# Side-chain swaps in a minibinder against bacterial glutamine cyclotransferase

The site on this bacterial glutamine cyclotransferase posed a mixed chemical problem. Its strands presented greasy side chains, including phenylalanines, among acidic groups and glycine-rich loops. A binder had to cover the nonpolar surface without leaving polar atoms stranded away from water.

All structures and binding outcomes here were computed, not measured.

Target sequence: MAPSSGKMFHSIDVTANAGTAFDGRYLYQIAGDRINKIDPQNGAIVGTIPAPTDSDNSGLAWGEGSLWVGEYRERKIHQIDPQTGKVLRTLTSDRFVTGVTWVEGQLWHGTWEGDASDLRHVDPSTGEVIERIEMPAGMGVSGLESDGGDRFFCGGGDSGKVRAVRRKRSGAGAA

Starting 65-residue minibinder: MKEAIVKIIDKNNKLIPLAVDLSDDGKKITVEDDALVVVSLFVGGKFKFTIKRVEKGKTFKIELE

Co-folded model of the target and the binder:
């Protein structure tokens, strides 16, 4: 399938949130076992790289000059080289990993396992959870995007809804 | 009702995410300038993507399945 102006190009059959990322020039899109690099000016696929998994990639973000890809069932986030697809680092989570996003220098991701979901700010070097926003039971997070500020747009799991969730910006910790 | 995340890459290469509500008939969006529109839908536990280039002042439609 070749992209063209004004037409739908893709449908991706994945079991979890498959994301897109934008590096300021090129759009990246998970497509099964690979990531397409797309020129936004004409919609053309100008390159591909291997995705970290064949079918379990669950989110995609751009940060620190890298692509970051969630692996849903194995509870991982991979930092990969945008030129080659080489996995540079792998972080672990204690829940299934859904959407991944970068905002204000922070790596965030969603989880959705059973009826539990949260949004997590994690250390991109270690995967340690720095802060989280726990969702009410049954309120799934299947995808995650940032508005570049203090709002997340979350896929709503089985509900079919997209929800806005506001993250709290860090205060001094005094109150 | 279903919702979609729509990403608009404007002429200044800014990515602008939107959440939109979709009716059974879909949703029409008009762009103020030439843009690349990326629509992400979560349907039946799966994500679908649509990528379109839309000219200034034109309308595109977002549809389920």
């Amino acid at each position: 399938m070749a992209p063209s102006s004004g037409k739908m190009f893709h449908s991706i059959d994945v079991t979890a949130n498959a994301g897109t990322a934008f590096d300021g020039r090129y759009l990246y899109q998970i497509a099964g076992d690979r990531i397409n690099k797309i020129d936004p000016q004409n919609g053309a696929i100008v390159g591909t790289i291997p995705a970290p998994t064949d079918s379990d990639n669950s989110g995609l973000a751009w940060g620190e000059g890298s692509l970051w890809v969630g692996e849903y069932r194995e509870r991982k986030i991979h930092q990969i080289d945008p030129q080659t697809g080489k996995v540079l680092r792998t972080l672990t989570s204690d829940r299934f990993v859904t959407g991944v996003t970068w905002v204000e220098g922070q790596l965030w991701h969603g989880t959705w396992e059973g009826d539990a979901s949260d949004l997590r700010h994690v250390d991109p070097s270690t995967g340690e959870v720095i802060e989280r926003i726990e969702m009410p039971a049954g309120m799934g997070v299947s995808g995650l995007e940032s508005d570049g500020g203090d709002r997340f747009f979350c896929g709503g799991g089985d509900s079919g809804k997209v929800r806005a969730v506001r993250r709290k910006r860090s205060g001094a910790g005094a109150a | 009702m279903k919702e979609a995340i729509v990403k608009i890459i404007d002429k200044n290469n800014k990515l602008i995410p939107l959440a939109v509500d979709l009716s059974d008939d879909g949703k029409k969006i008009t762009v103020e300038d030439d843009a690349l529109v990326v629509v992400s839908l979560f349907v039946g536990g799966k994500f679908k993507f649509t990528i379109k280039r839309v000219e200034k002042g034109k309308t595109f439609k977002i549809e389920l399945e």

Each step swapped one or two binder residues and was compared with the working design, the best found up to that point.

## Step 1: Glu3His/Ile9Arg

Within the binder, Glu3His/Ile9Arg decreased predicted affinity and was set aside. In the first strand, Glu3 had rested on target Val162, and Ile9 on target Phe22 and Pro40. The variant could not be placed reliably. A charged arginine would seem ill suited to that nonpolar patch, but either swap could have been responsible.

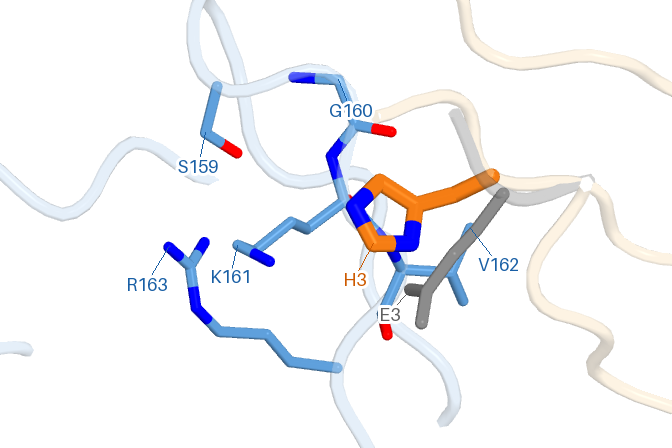
Glu3His laid onto the earlier pose near target Gly160, Lys161 and Val162, with the old side chain gray, the new one orange and target residues blue. Only one of the repeated predictions is pictured each time, with dashes for its possible hydrogen bonds; the text goes by what most predictions agree on, which may be fewer bonds.

## Step 2: Glu3Phe/Ile9Leu

The Glu3Phe/Ile9Leu change hurt predicted binding and was dropped. Again no dependable pose emerged. Leucine preserved the greasy character of binder position 9, so charge there could not explain both losses. Removal of Glu3 was common to both.

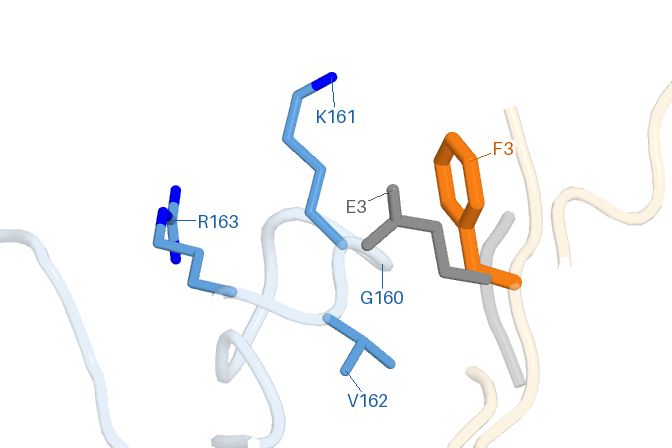
Glu3Phe laid onto the earlier pose near target Gly160, Lys161 and Val162.

## Step 3: Asn13His

Asn13His was expected to weaken binding and was not kept. Asn13, in the binder's second strand, had lain against target Phe22. With histidine, the binder's placement became uncertain, suggesting a preference for the small neutral amide.

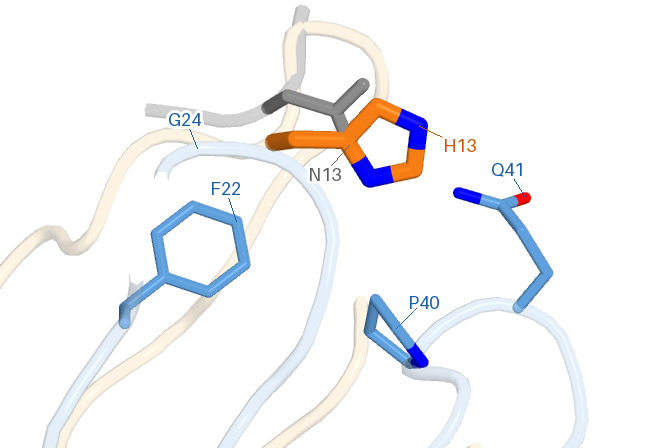
Asn13His laid onto the earlier pose near target Phe22, Pro40 and Gln41.

## Step 4: Arg53Val

Arg53Val left predicted affinity about the same, and the starting design stood. In the fifth strand, arginine's hydrogen bond to the backbone of target Gln41 gave way to valine packing on target Asn42. The pose shifted, with gains and losses elsewhere that may have offset one another.

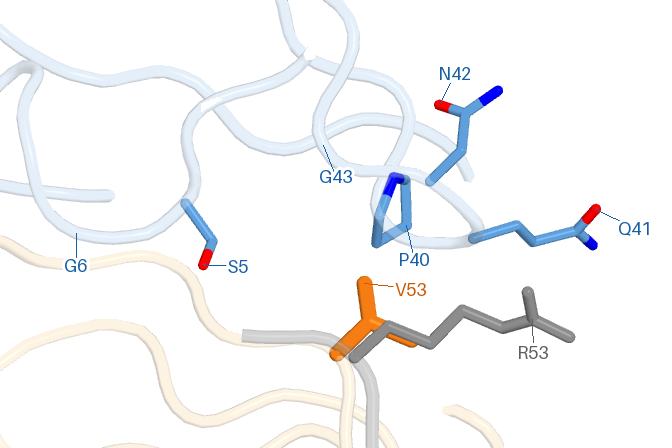
Arg53Val near target Pro40, Gln41 and Asn42.

## Step 5: Phe49Ile

The Phe49Ile change helped predicted binding and entered the working design. The fifth-strand phenylalanine had touched target Ile12, Thr20 and Gln29. Isoleucine kept the Thr20 contact and formed a backbone-to-backbone hydrogen bond with Ile12, while binder Ile51 reached target Gln29 and binder Ile5 reached target Phe153. A smaller, β-branched side chain suits a strand and may have let the binder settle closer.

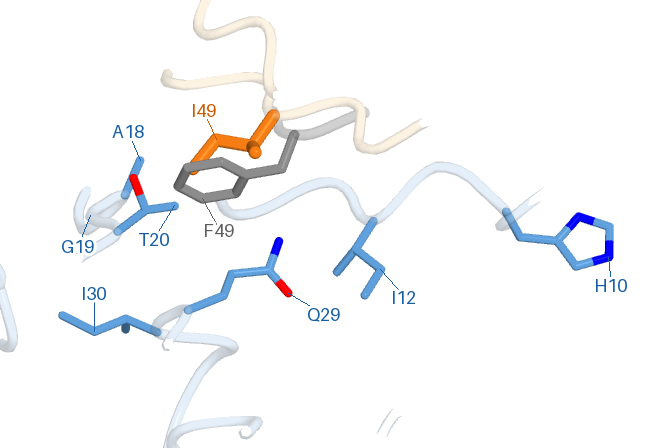
Phe49Ile near target Ile12, Thr20 and Gln29.

## Step 6: Ile5Val/Leu36Phe

Ile5Val/Leu36Phe was expected to weaken binding and was discarded. First-strand Ile5 had spanned target Glu145, Phe153 and Val162, whereas valine reached only Phe153. In the fourth strand, Phe36 added target Leu27, Ile38 and Gly43 to leucine's contact with Pro40. Either the ring fitted poorly or its extra packing could not repay the loss at position 5.

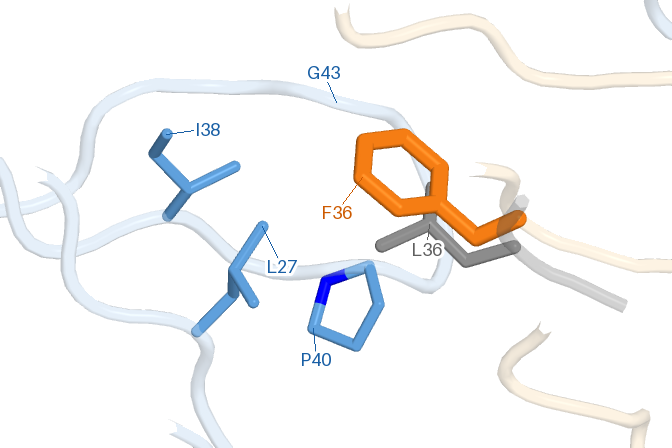
Leu36Phe near target Leu27, Ile38, Pro40 and Gly43.

## Step 7: Pro17Thr/Glu63Lys

Pro17Thr/Glu63Lys increased the binder's predicted affinity, and both swaps were carried forward. Second-strand Pro17 had touched target Asp147, while threonine lay against target Phe153. Threonine restores a backbone NH and offers a methyl group to the ring, a plausible benefit. Binder loop position 63 made no lasting contact either way, though its charge reversal may have contributed.

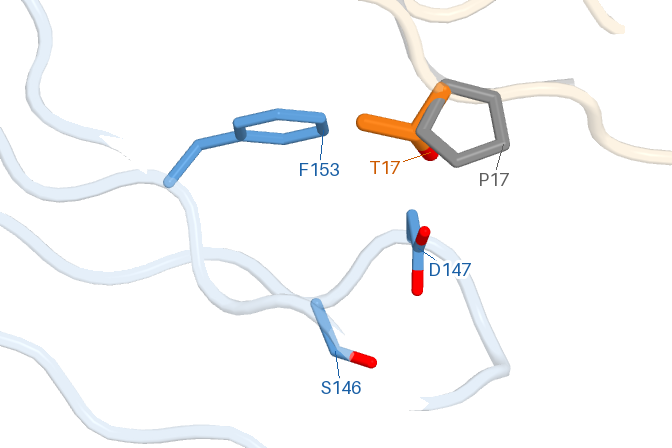
Pro17Thr near target Ser146, Asp147 and Phe153.

## Step 8: Ala19Arg/Phe47Glu

The Ala19Arg/Phe47Glu change helped modelled binding and joined the working design. Second-strand Ala19 had touched only target Phe153. Arginine extended across Phe153 and Val162 and hydrogen-bonded to the Val162 backbone, using both its greasy stem and its polar tip.

Fifth-strand Glu47 gave up phenylalanine's packing on target Asn17 and Ala18 and sat near the like-charged target Glu145. Arginine looked the likelier source of the gain, but neither swap was tried alone.

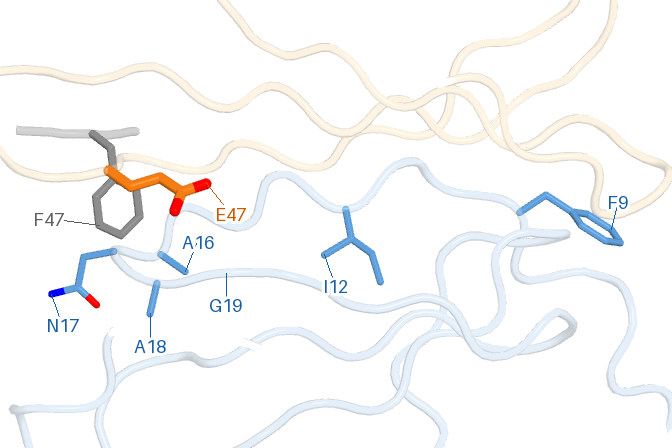
Phe47Glu near target Ala16, Asn17, Ala18 and Gly19.

## Step 9: Glu3Phe/Leu15Phe

Glu3Phe/Leu15Phe was expected to weaken binding greatly and was dropped. By now binder Glu3 paired its backbone with target Gly160, packed on Lys161 and Val162, and hydrogen-bonded to the Val162 backbone. Second-strand Leu15 rested on target Phe22. The variant had no trustworthy pose, so lost hydrogen bonding and added bulk both remained possible causes.

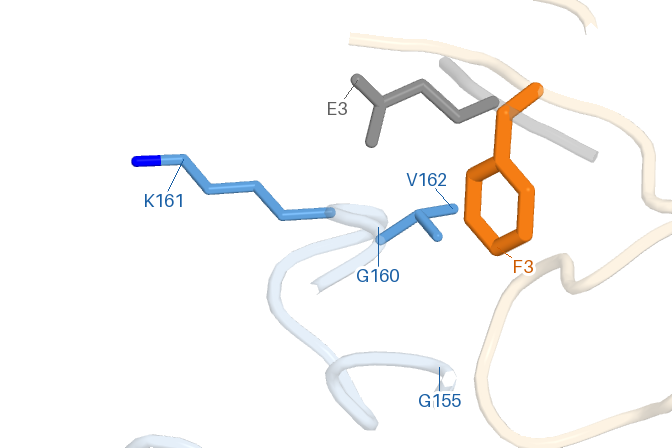
Glu3Phe near target Gly160, Lys161 and Val162.

## Step 10: Ala4His/Asn13Asp

Within the binder, Ala4His/Asn13Asp lowered predicted affinity and was not retained. First-strand position 4 only grazed target Val162 before and after. Asp13 moved against target Arg25, giving up asparagine's packing on target Phe22 and its hydrogen bond to target Gln41. Aspartate is nearly the same size but is charged and lacks the amide donor, which may explain the loss.

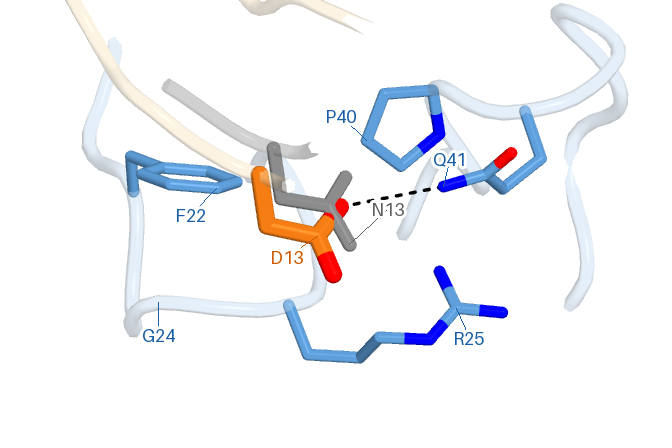
Asn13Asp near target Phe22, Arg25 and Gln41.

## Step 11: Leu18Met

The Leu18Met change was neutral for predicted binding, so leucine stayed. Both side chains only brushed target Phe153 from the second strand, apparently too peripheral for this conservative swap to matter.

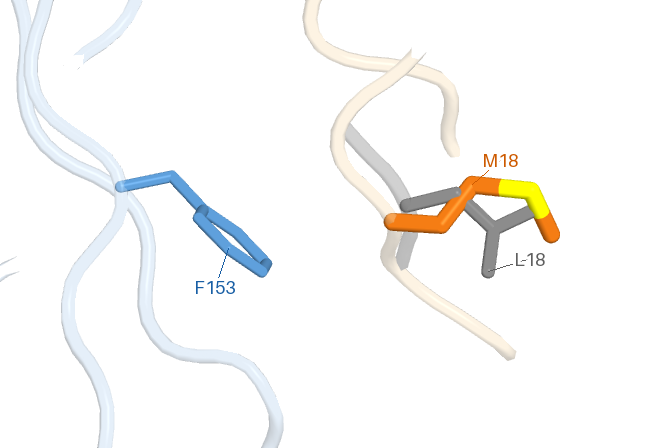
Leu18Met near target Phe153.

## Step 12: Asn13Tyr/Leu36Trp

Asn13Tyr/Leu36Trp was expected to weaken binding sharply and was discarded. Tyr13 kept the contacts with target Phe22 and Gln41 and spread onto Arg25 and Pro40. Trp36 left target Leu27, reached His10, Asn42 and Gly43, and hydrogen-bonded to the Pro40 backbone.

Meanwhile, binder Asp10 lost its backbone bond to target Gln41, and binder Arg53 lost its packing on Gln41 and Asn42. The large rings may have crowded their neighbours off this target loop.

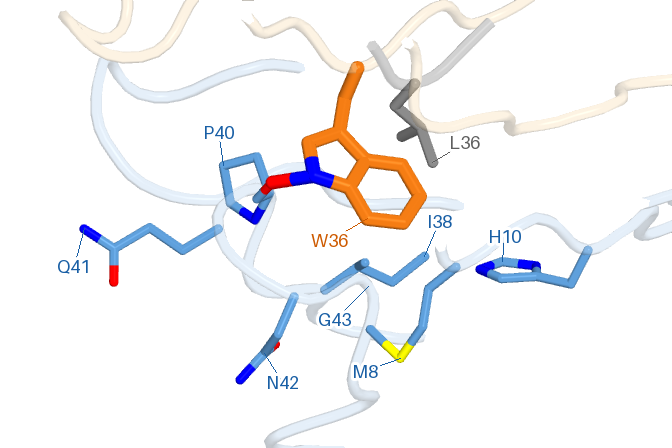
Leu36Trp near target His10, Pro40, Asn42 and Gly43.

## Step 13: Glu3Ile/Lys11Thr

Glu3Ile/Lys11Thr greatly decreased predicted affinity and was set aside. Binder loop position 11 kept its backbone bond to target Gln41. Ile3 still touched target Val162 but lost the hydrogen bonds to Gly160 and Val162. The pose shifted, and binder Lys7 lost its bonds to target Thr20. This suggested that Glu3 helped hold the whole first strand in place.

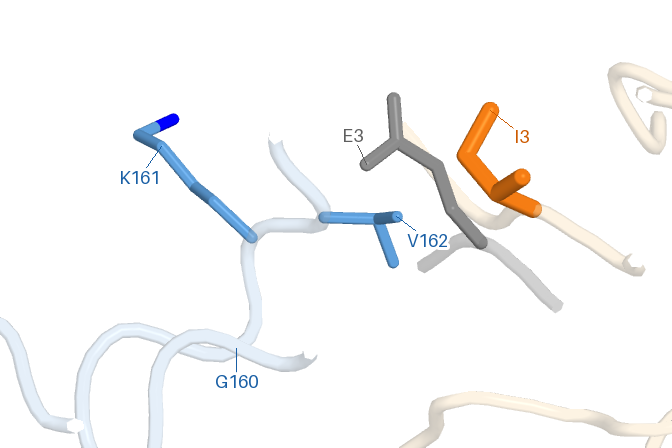
Glu3Ile near target Gly160, Lys161 and Val162.

## Step 14: Thr17Asn/Arg19Gln

The Thr17Asn/Arg19Gln change hurt predicted binding and was not kept. Asn17 stayed on target Phe153 and added a hydrogen bond to the target Ser146 backbone, while Gln19 reproduced arginine's contacts. These local contacts did not explain the result. Farther off, binder Lys7 lost its bond to the target Thr20 backbone and its packing on target Glu145.

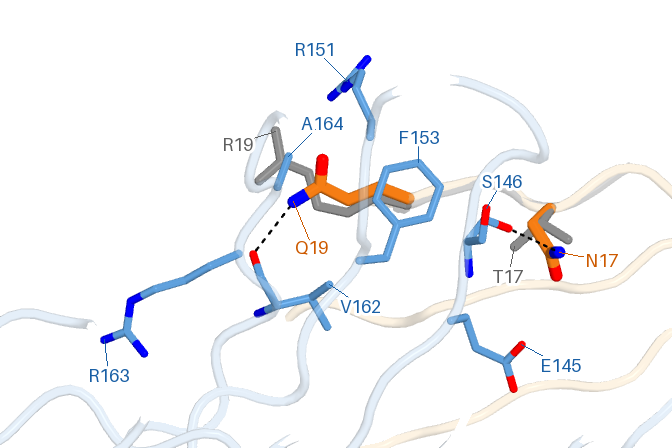
Thr17Asn/Arg19Gln near target Ser146, Phe153 and Val162.

## Step 15: Met1Tyr/Gly44Arg

Met1Tyr/Gly44Arg was expected to leave binding about as it was and was not adopted. At the binder's N-terminus, tyrosine lost methionine's faint contact with target Lys161. Loop residue Arg44 only skimmed target Gly157 and Asp158, forming no salt bridge despite the nearby acid.

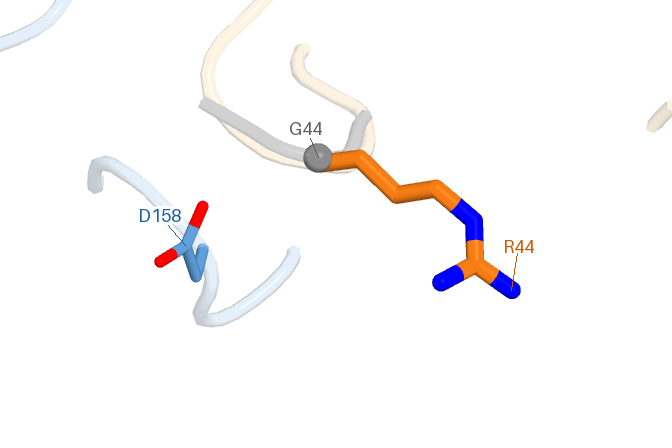
Gly44Arg near target Asp158.

## Step 16: Glu3Val/Ile49Leu

Within the binder, Glu3Val/Ile49Leu caused a large fall in predicted affinity and was dropped. Val3 retained only packing on target Val162. Ile49 had packed on target Gly19 and Thr20, its backbone by then bonded to target Ala16. Leucine lost that bond and made only glancing contact. Its different branching may have mattered, but the loss of Glu3 confounded the comparison.

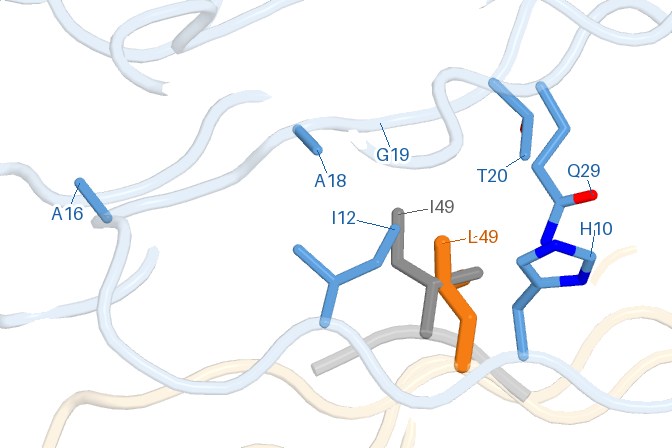
Ile49Leu near target Ala16, Gly19 and Thr20.

## Step 17: Ala4Thr/Thr17Ser

The Ala4Thr/Thr17Ser change badly hurt predicted binding and was discarded. Binder position 4 remained at the fringe of target Val162. Ser17, lacking threonine's methyl group, no longer packed against target Phe153. Together with the asparagine variant, this hinted that threonine's branched shape mattered, although both comparisons included another swap.

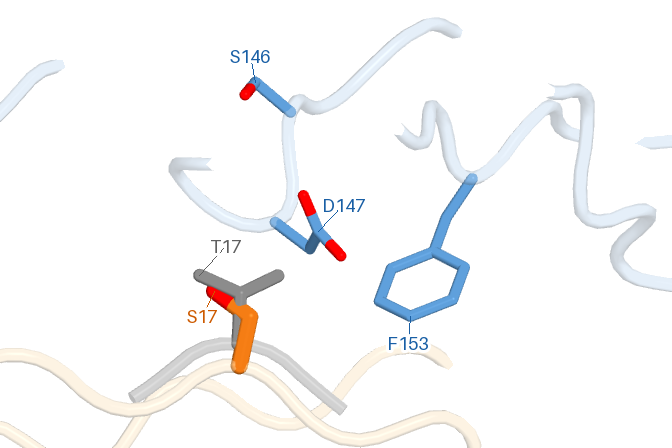
Thr17Ser near target Ser146, Asp147 and Phe153.

## Step 18: Lys52Met/Leu64Tyr

Lys52Met/Leu64Tyr was expected to improve binding and entered the working design. Fifth-strand position 52 exchanged light contact with target Ser11 and Ile12 for equally light contact with Phe9. Near the binder's C-terminus, Tyr64 lay against target Gly160, where leucine had made no lasting contact. Glycine leaves its backbone open to a flat ring, a plausible source of the gain, though the swaps were not separated.

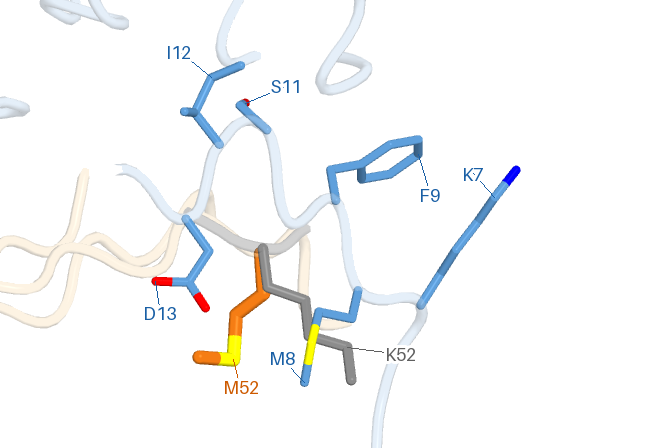
Lys52Met near target Phe9, Ser11 and Ile12.

## Step 19: Leu18Glu

Leu18Glu did not appreciably alter predicted affinity, and leucine was retained. Glutamate traded a faint contact with target Phe153 for a salt bridge to target Arg151. At the interface rim, such a pair may only repay the cost of displacing water.

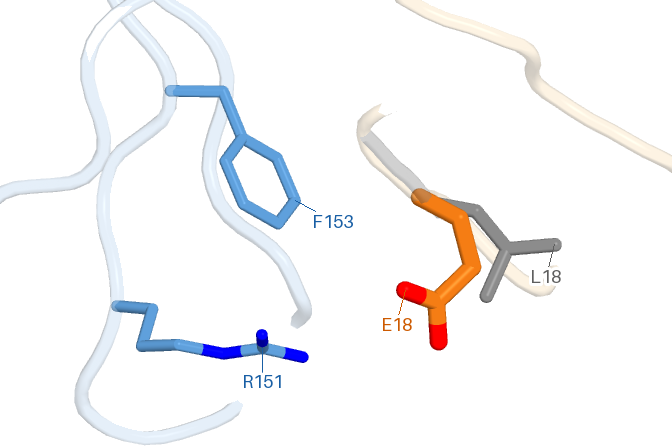
Leu18Glu near target Arg151 and Phe153.

## The resulting design

The best design came from step 18 and carried Pro17Thr/Ala19Arg/Phe47Glu/Phe49Ile/Lys52Met/Glu63Lys/Leu64Tyr. Its predicted binding was far better than that of the start, with a confidently modelled interface.

Final sequence: MKEAIVKIIDKNNKLITLRVDLSDDGKKITVEDDALVVVSLFVGGKEKITIMRVEKGKTFKIKYE

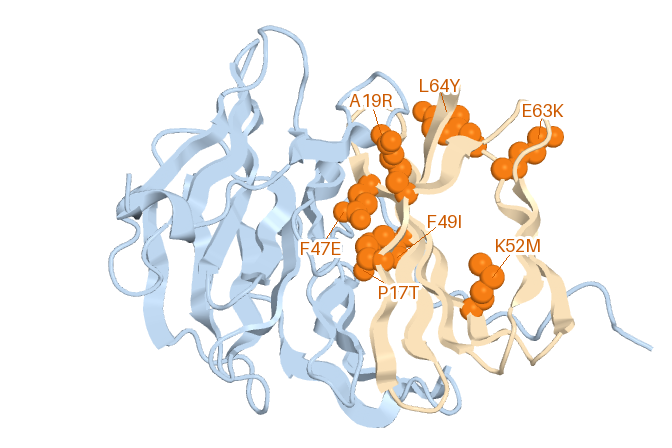
The final complex, with the target pale blue, the binder pale orange and side chains differing from the start as orange spheres.

## What this target wants

The predictions favored a first strand held by polar contacts at both Glu3 and Lys7. Binder Glu3 bonded to the backbone of target Gly160 and Val162, and every variant replacing it fared worse, though always with a second swap. Binder Lys7, never varied, bonded to target Thr20 and formed a salt bridge with Glu145.

Around target Phe153 and Val162, the favored binder residues were a full-length aliphatic Ile5, a small branched Thr17 and a long Arg19 able to both pack and donate a hydrogen bond. The patch of target Phe22, Leu27 and Pro40 was covered by aliphatic binder residues Ile9, Leu15, Leu36 and Val38, with the small neutral Asn13 bridging to target Gln41. Binder position 49 favored isoleucine over phenylalanine beside target Thr20, and Tyr64 plausibly added useful cover over target Gly160.

The predictions argued against replacing Glu3, placing rings at binder positions 13 or 36, charging position 13, or trimming positions 5 and 17, mostly on the evidence of paired swaps. The swaps tried at binder positions 1, 18, 44 and 53 made little difference, and an extra contact or salt bridge did not by itself ensure better predicted binding.